Scientist: How does one nanobody cover both a sheet studded with polar and charged side chains and a helix exposing methionine and leucine? That is the problem posed by this site on CBG21755, a DOMON domain-containing protein from Caenorhabditis briggsae.

The target sequence: ATCDFENEVASMSWMVKGDVLQINFEHKNLTENRWASIAFGNGPGMTNLESIIFSRDDNNVITTNTGFTPKKKKVVVDDVSYVTVRNVQLKGDLLRITVTRPLGPAGPRDFSLDQCVNWIVVPGGALSNGKFKKHHGQIYFVKDVCAAKCTAQRMMRVLSNRIH

The starting nanobody: QVQLVETGGGLVQPGGSLRLSCTASGFLFRFYSMYWVRQAPGKGLEWLSEIDLNGVTTSYADSVKGRFTISRDNAKNTLYLQMNSLQPDDTAVYFCAKLRNGGGGGDGPGAYWGQGTQVTVSS

The two are predicted to dock like this:
Amino acid sequence: ATCDFENEVASMSWMVKGDVLQINFEHKNLTENRWASIAFGNGPGMTNLESIIFSRDDNNVITTNTGFTPKKKKVVVDDVSYVTVRNVQLKGDLLRITVTRPLGPAGPRDFSLDQCVNWIVVPGGALSNGKFKKHHGQIYFVKDVCAAKCTAQRMMRVLSNRIH
Amino acid sequence: QVQLVETGGGLVQPGGSLRLSCTASGFLFRFYSMYWVRQAPGKGLEWLSEIDLNGVTTSYADSVKGRFTISRDNAKNTLYLQMNSLQPDDTAVYFCAKLRNGGGGGDGPGAYWGQGTQVTVSS
């Protein structure tokens, strides 16, 4: 199963520790007053997608939101994010960020990633007056990601078992 | 594809120091925890240390805690082990390691290892 992704726009990896999903995300050119996201769901197109949204304001503050795109490519942003930011590094326009969420149902829609769905990298759109404007440019699909199969192993168990 | 190459071993007297390096290629090094393990003559593999992808969280086996320091440079795809206050029972081949992706991403359970670098602590 697929547990990481890289292209010229973004890189990411994901792993499950117990019932927690960790996502490591890198955006290679997140400039001021822009957002990027990882969307989850099978569509059609950009409809019915759960989202984790990363944005950079003109003071270089990185904000992470969760949300949903029910129809028409407009993101409905949650009042309270249900993901936890574990680490954030911004160097120039390179963003590196680690987030966690429950693998199973979380947030106001009880959205679960304990299922196989497409993951979609949305490289960016403008952030204007606190609103996420439409993205432009190509989006990238990672088809049929089964995050639950990307389990973290423990080195001690590998060393003590027949697993090596 | 995945390659790990350990260097920096050698012969050192008790109380001495060595710094091991592990150069990684063939995977997104910056997104994975890394490990040091060792194998003393006639013994099995012993876990020594772990460092998370950002270099923030580290852990050590009791036998080396306080004497060894794990670190990483993600820009150089390189993992390090600083070994101080070396004792004769630290004599071993030292390996860096990457866990395979769980059942989903790799060849199943297990780890990738380098060829190892010999450390000998002797008078």

Colleague: At the outset, CDR1 and CDR2 meet the sheet, while CDR3 and framework residues meet the helix. Every structure and binding effect we discuss is computed, not measured.

Scientist: For the first round, what's the binding outcome of L53Q?

Colleague: A predicted improvement. In CDR2, leucine rests against the target's N24, whereas glutamine hydrogen-bonds to its Q22, N24 and T98. An amide probably suits this polar patch because it both donates and accepts hydrogen bonds. L53Q enters the baseline, our best design so far.

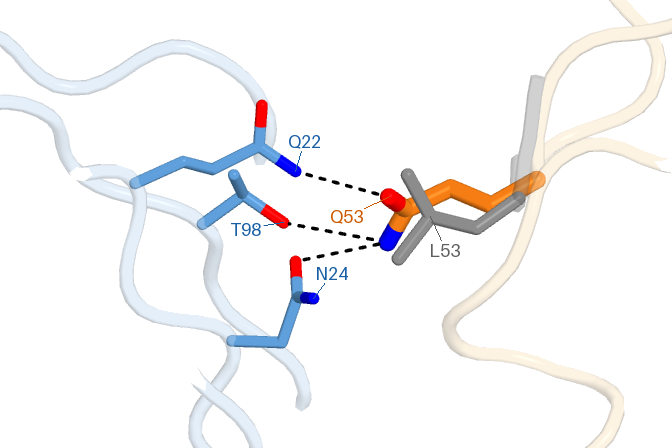
L53Q, with the old side chain gray, the new one orange, and target residues Q22, N24 and T98 blue. These views use one predicted model apiece and draw its polar contacts as dashes; only those that persist from model to model count as bonds in the text.

Scientist: Is F31L bad news for binding?

Colleague: No, the prediction is neutral. Either CDR1 side chain lies against the target's S11, M12 and S13. Leucine gives up packing with target N24 and R96 but adds a backbone hydrogen bond to S13, perhaps an even trade here. The baseline keeps F31.

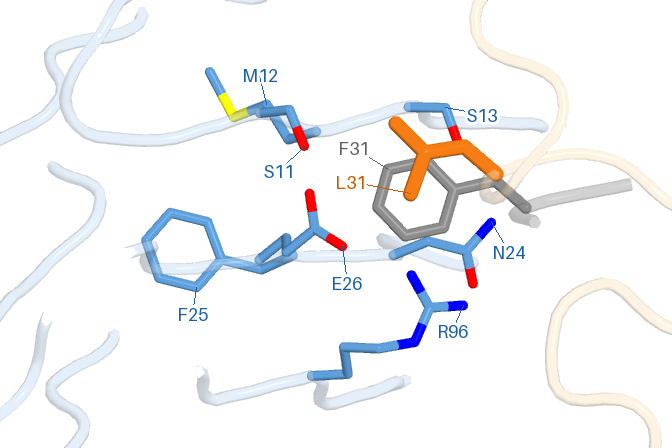
F31L beside target residues S11, M12, S13, N24 and R96.

Scientist: Is binding gained or reduced with L99T?

Colleague: Greatly reduced, by prediction. This CDR3 leucine nestles against the target's Q153, R154 and M155, where the helix begins. With threonine, the binder cannot be placed reliably. I infer that a shorter, polar side chain fills that spot poorly, and L99 stays.

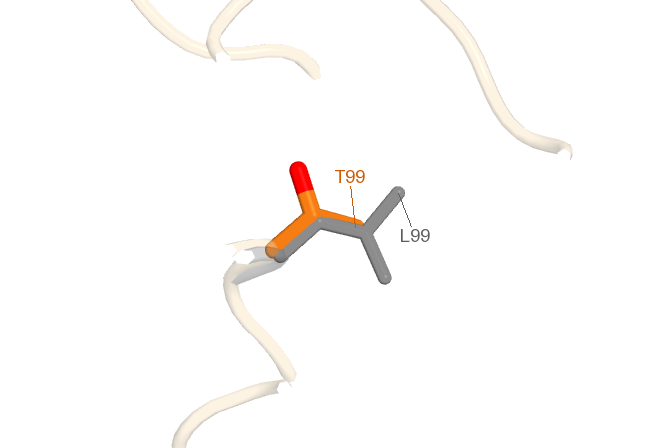
L99T, with the old binder laid onto the new pose.

Scientist: Would R30T+N54Y hurt the binder's grip?

Colleague: Yes, predicted binding is far weaker. In the baseline, CDR1's R30 forms salt bridges with target E6 and E26, and CDR2's N54 hydrogen-bonds to target Q89. The variant has no trustworthy pose. Losing the charge may matter, but neither mutation can be blamed alone, and both are dropped.

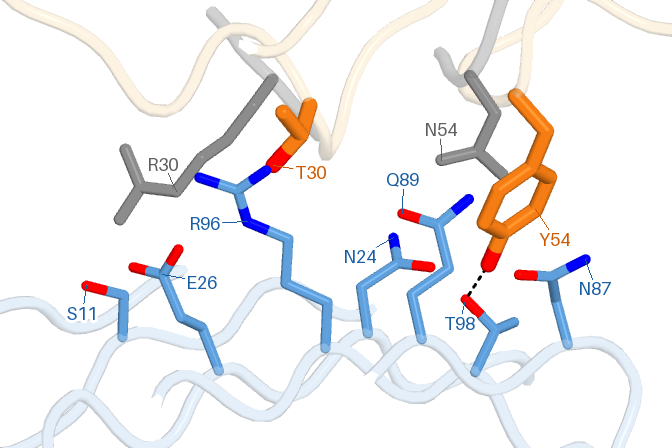
R30T+N54Y with target residues including S11, E26, N87, Q89 and R96.

Scientist: Up, down or flat: how does G105M affect binding?

Colleague: Flat, as modelled. This CDR3 glycine has no steady partner, and methionine only grazes the target's N161, probably burying too little surface to help. The baseline stands.

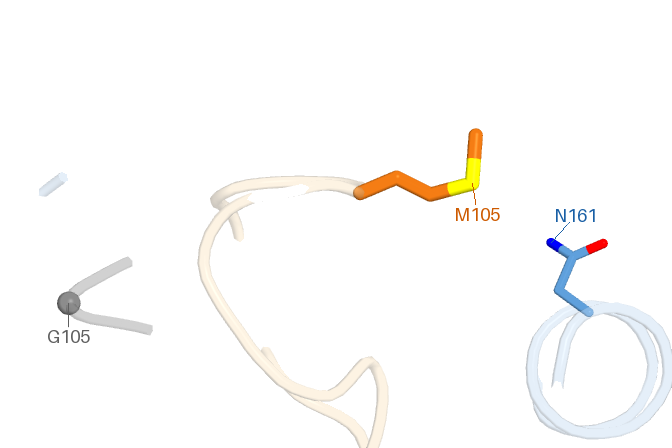
G105M near target N161, with the old binder superimposed on the new pose.

Scientist: What's the outcome of G104I?

Colleague: A slight predicted reduction, so it isn't kept. Glycine in CDR3 brushes the target's K149, while isoleucine finds no lasting contact. Elsewhere, the salt bridge from binder R30 to target E6 disappears, but it also does with G105M, so that alone is a poor explanation.

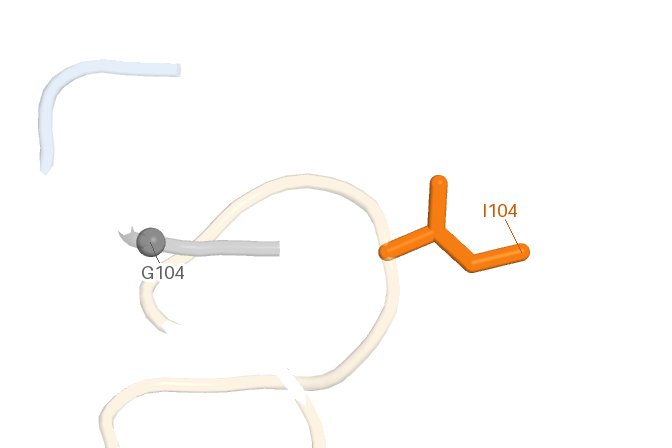
G104I, with the old binder overlaid on the new pose.

Scientist: Frankly, is R30H bad news?

Colleague: Yes, predicted binding suffers. Histidine hydrogen-bonds to the target's E26 and still leans on its R96, but arginine's two salt bridges and its hydrogen bond to target S11 are gone. A long, positive side chain seems to suit these glutamates despite the target's nearby arginine. The binder keeps R30.

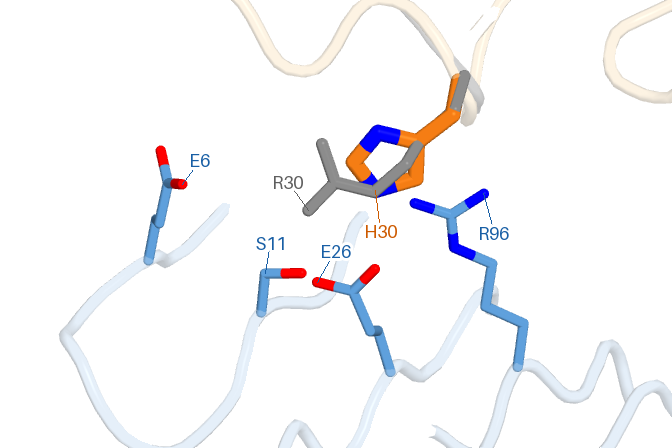
R30H among target residues E6, S11, E26 and R96.

Scientist: Is binding gained or reduced with N54F+V56D?

Colleague: Gained slightly, in the prediction. In CDR2, position 54 trades its hydrogen bond to target Q89 for packing against target N87 and T98. Valine at 56 has no steady contact, and aspartate just reaches target N87. The ring may cover the sheet usefully, though this round doesn't separate the mutations. Both join the baseline.

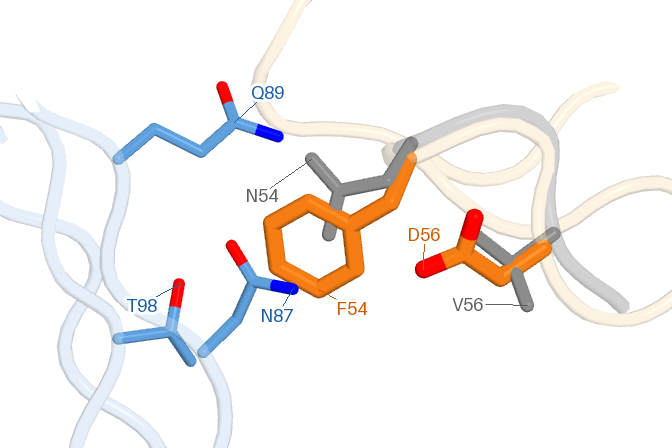
N54F+V56D beside target residues N87, Q89 and T98.

Scientist: Would A111L hurt the grip?

Colleague: No, binding is expected to hold steady. This CDR3 alanine skims the target's V158 and I163, and leucine settles more fully against V158. That extra nonpolar contact apparently adds little, so alanine stays.

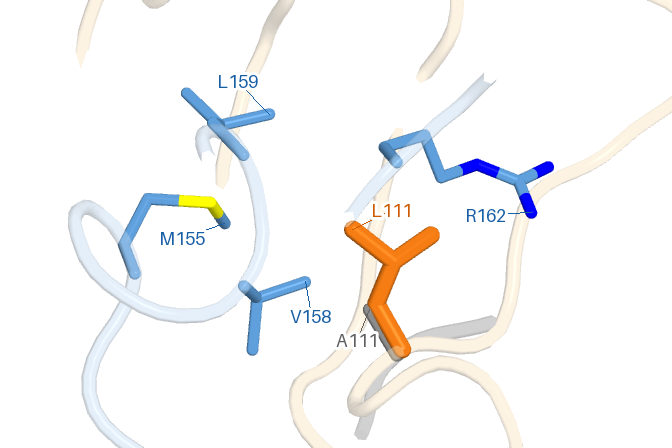
A111L with target residues M155, V158, L159 and R162.

Scientist: Up, down or flat for F54N+N101Q?

Colleague: Down, as computed. Asparagine at 54 replaces the ring's packing with a hydrogen bond to target N87. In CDR3, glutamine at 101 retains contact with target C3 and the hydrogen bond to target W14's backbone, but loses the target's M15 and C150. Either loss of packing could be responsible, and neither mutation is carried forward.

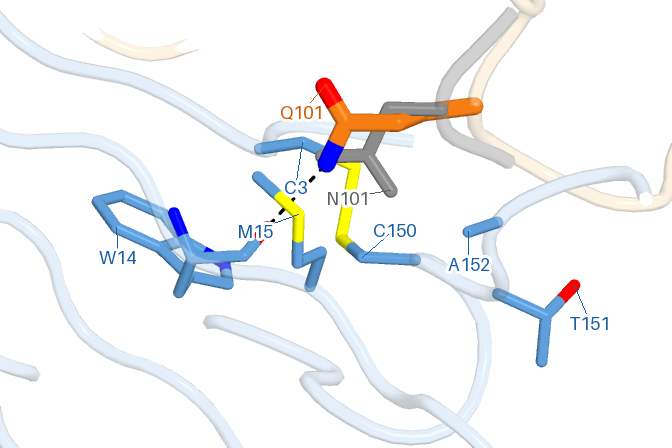
N101Q with target residues including C3, W14, M15 and C150.

Scientist: What does A97W do to binding?

Colleague: No meaningful shift is predicted. At the base of CDR3, alanine hardly reaches the target's M155, while tryptophan spreads across its M155, V158 and L159. However, binder L45 loses target L159 and binder L99 loses target R154, so the bulk may just redistribute packing. The baseline is unchanged.

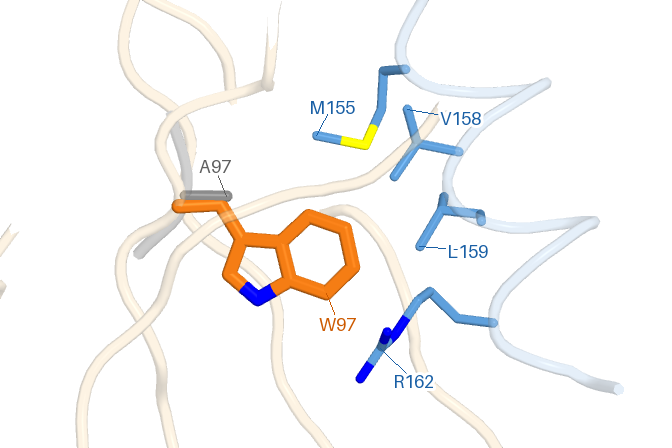
A97W beside target residues M155, V158, L159 and R162.

Scientist: Is G103Y bad news?

Colleague: No, it's neutral news in the model. This CDR3 glycine only brushes the target's K149. Tyrosine lies against target A148 and K149, with a hydrogen bond between its backbone and the lysine's. The contacts don't explain why that brings no benefit. Glycine stays.

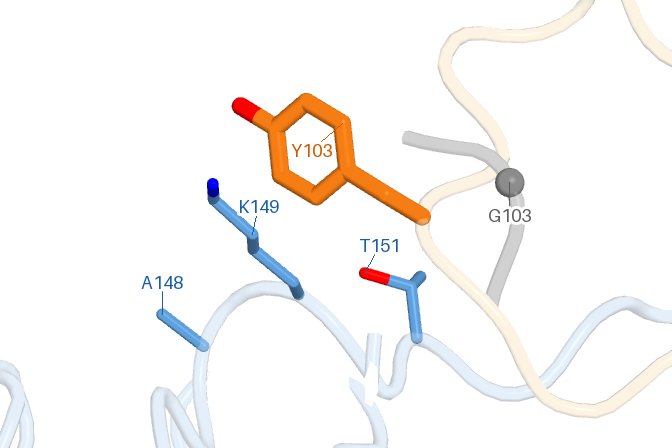
G103Y near target residues A148, K149 and T151.

Scientist: Is binding gained or reduced with Y32M?

Colleague: Reduced, according to the prediction. The CDR1 tyrosine rests on the target's M15, whereas methionine finds no stable partner. Binder F31 and N101 also lose their hydrogen bonds to target N24 and W14, respectively. The rigid ring may help position both loops, and it remains in the baseline.

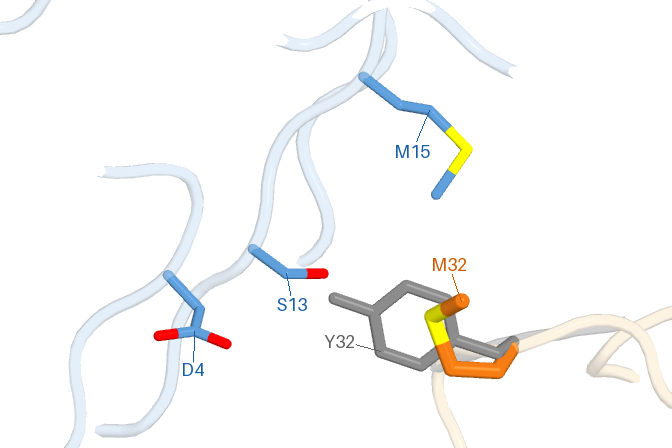
Y32M with target residues D4, S13 and M15.

Scientist: Would G105P hurt the binder's grip?

Colleague: No, it is predicted to improve it. Neither residue touches the target steadily, so contacts don't explain the gain. Proline restricts the backbone and may make this glycine-rich CDR3 less costly to order, which would fit methionine's lack of effect here. G105P joins the baseline.

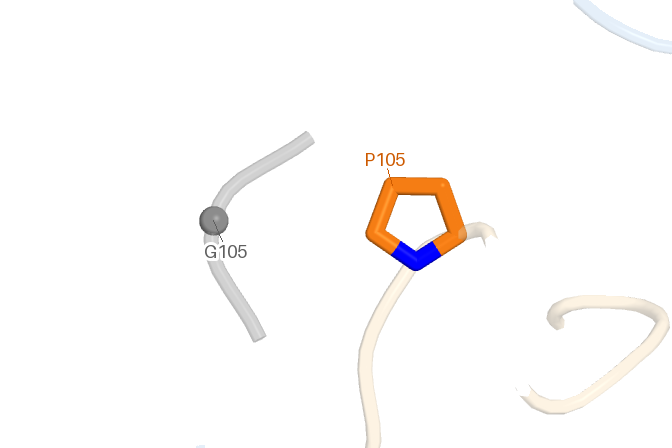
G105P, with the old binder laid over the new pose.

Scientist: Up, down or flat: how does F31L affect binding on this baseline?

Colleague: Sharply down, in the prediction, so F31 stays. Leucine again covers the target's S11, M12 and S13 and loses packing with its N24 and R96, now touching its E26. Binder Y32 loses target M15, as before, and this time binder R30 also leaves target R96. Those differences don't clearly account for so large a drop. The same mutation is neutral before N54F+V56D and G105P enter, so its effect may depend on the surrounding loops.

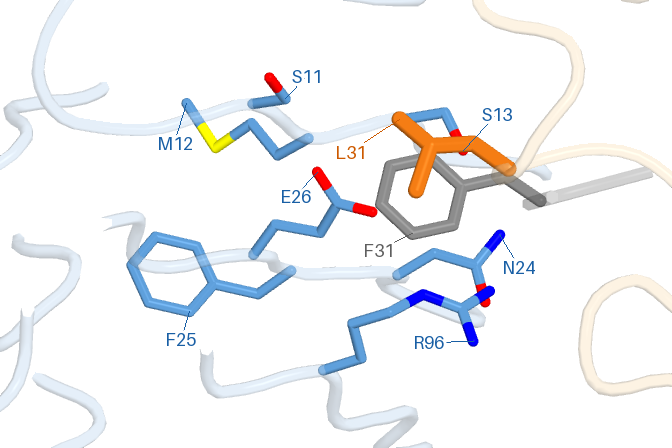
F31L among target residues S11, M12, S13, N24, E26 and R96.

Scientist: Which design comes out best overall?

Colleague: The one carrying L53Q+N54F+V56D+G105P. It is predicted to bind far better than the start, with moderate confidence in the modelled interface.

Its sequence: QVQLVETGGGLVQPGGSLRLSCTASGFLFRFYSMYWVRQAPGKGLEWLSEIDQFGDTTSYADSVKGRFTISRDNAKNTLYLQMNSLQPDDTAVYFCAKLRNGGGPGDGPGAYWGQGTQVTVSS

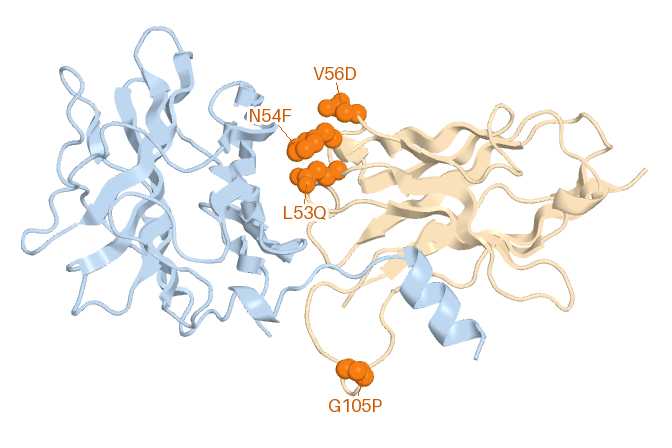
The final complex, with the target pale blue, the binder pale orange, and side chains that differ from the start as orange spheres.

Scientist: So what does this target want from a binder?

Colleague: On the sheet, the predictions favor a long, positive side chain at binder position 30 near target E26, aromatic rings at 31 and 32, and a hydrogen-bonding amide at 53 facing target Q22 and N24. They also favor binder F54, D56 and N101, though that evidence comes only from paired mutations.

At the helix, they favor leucine at binder position 99, while the binder's Y35, V37, L45, W47 and W113, all left unvaried, cover the nonpolar surface around target M155 and L159. Proline is favored at binder position 105, even without a steady contact.

They argue against removing the binder's charge at 30, replacing its CDR1 rings, or putting a small polar residue at 99. Simply adding bulk at binder positions 97, 103, 104, 105 or 111 brings no predicted gain, even where it adds contacts.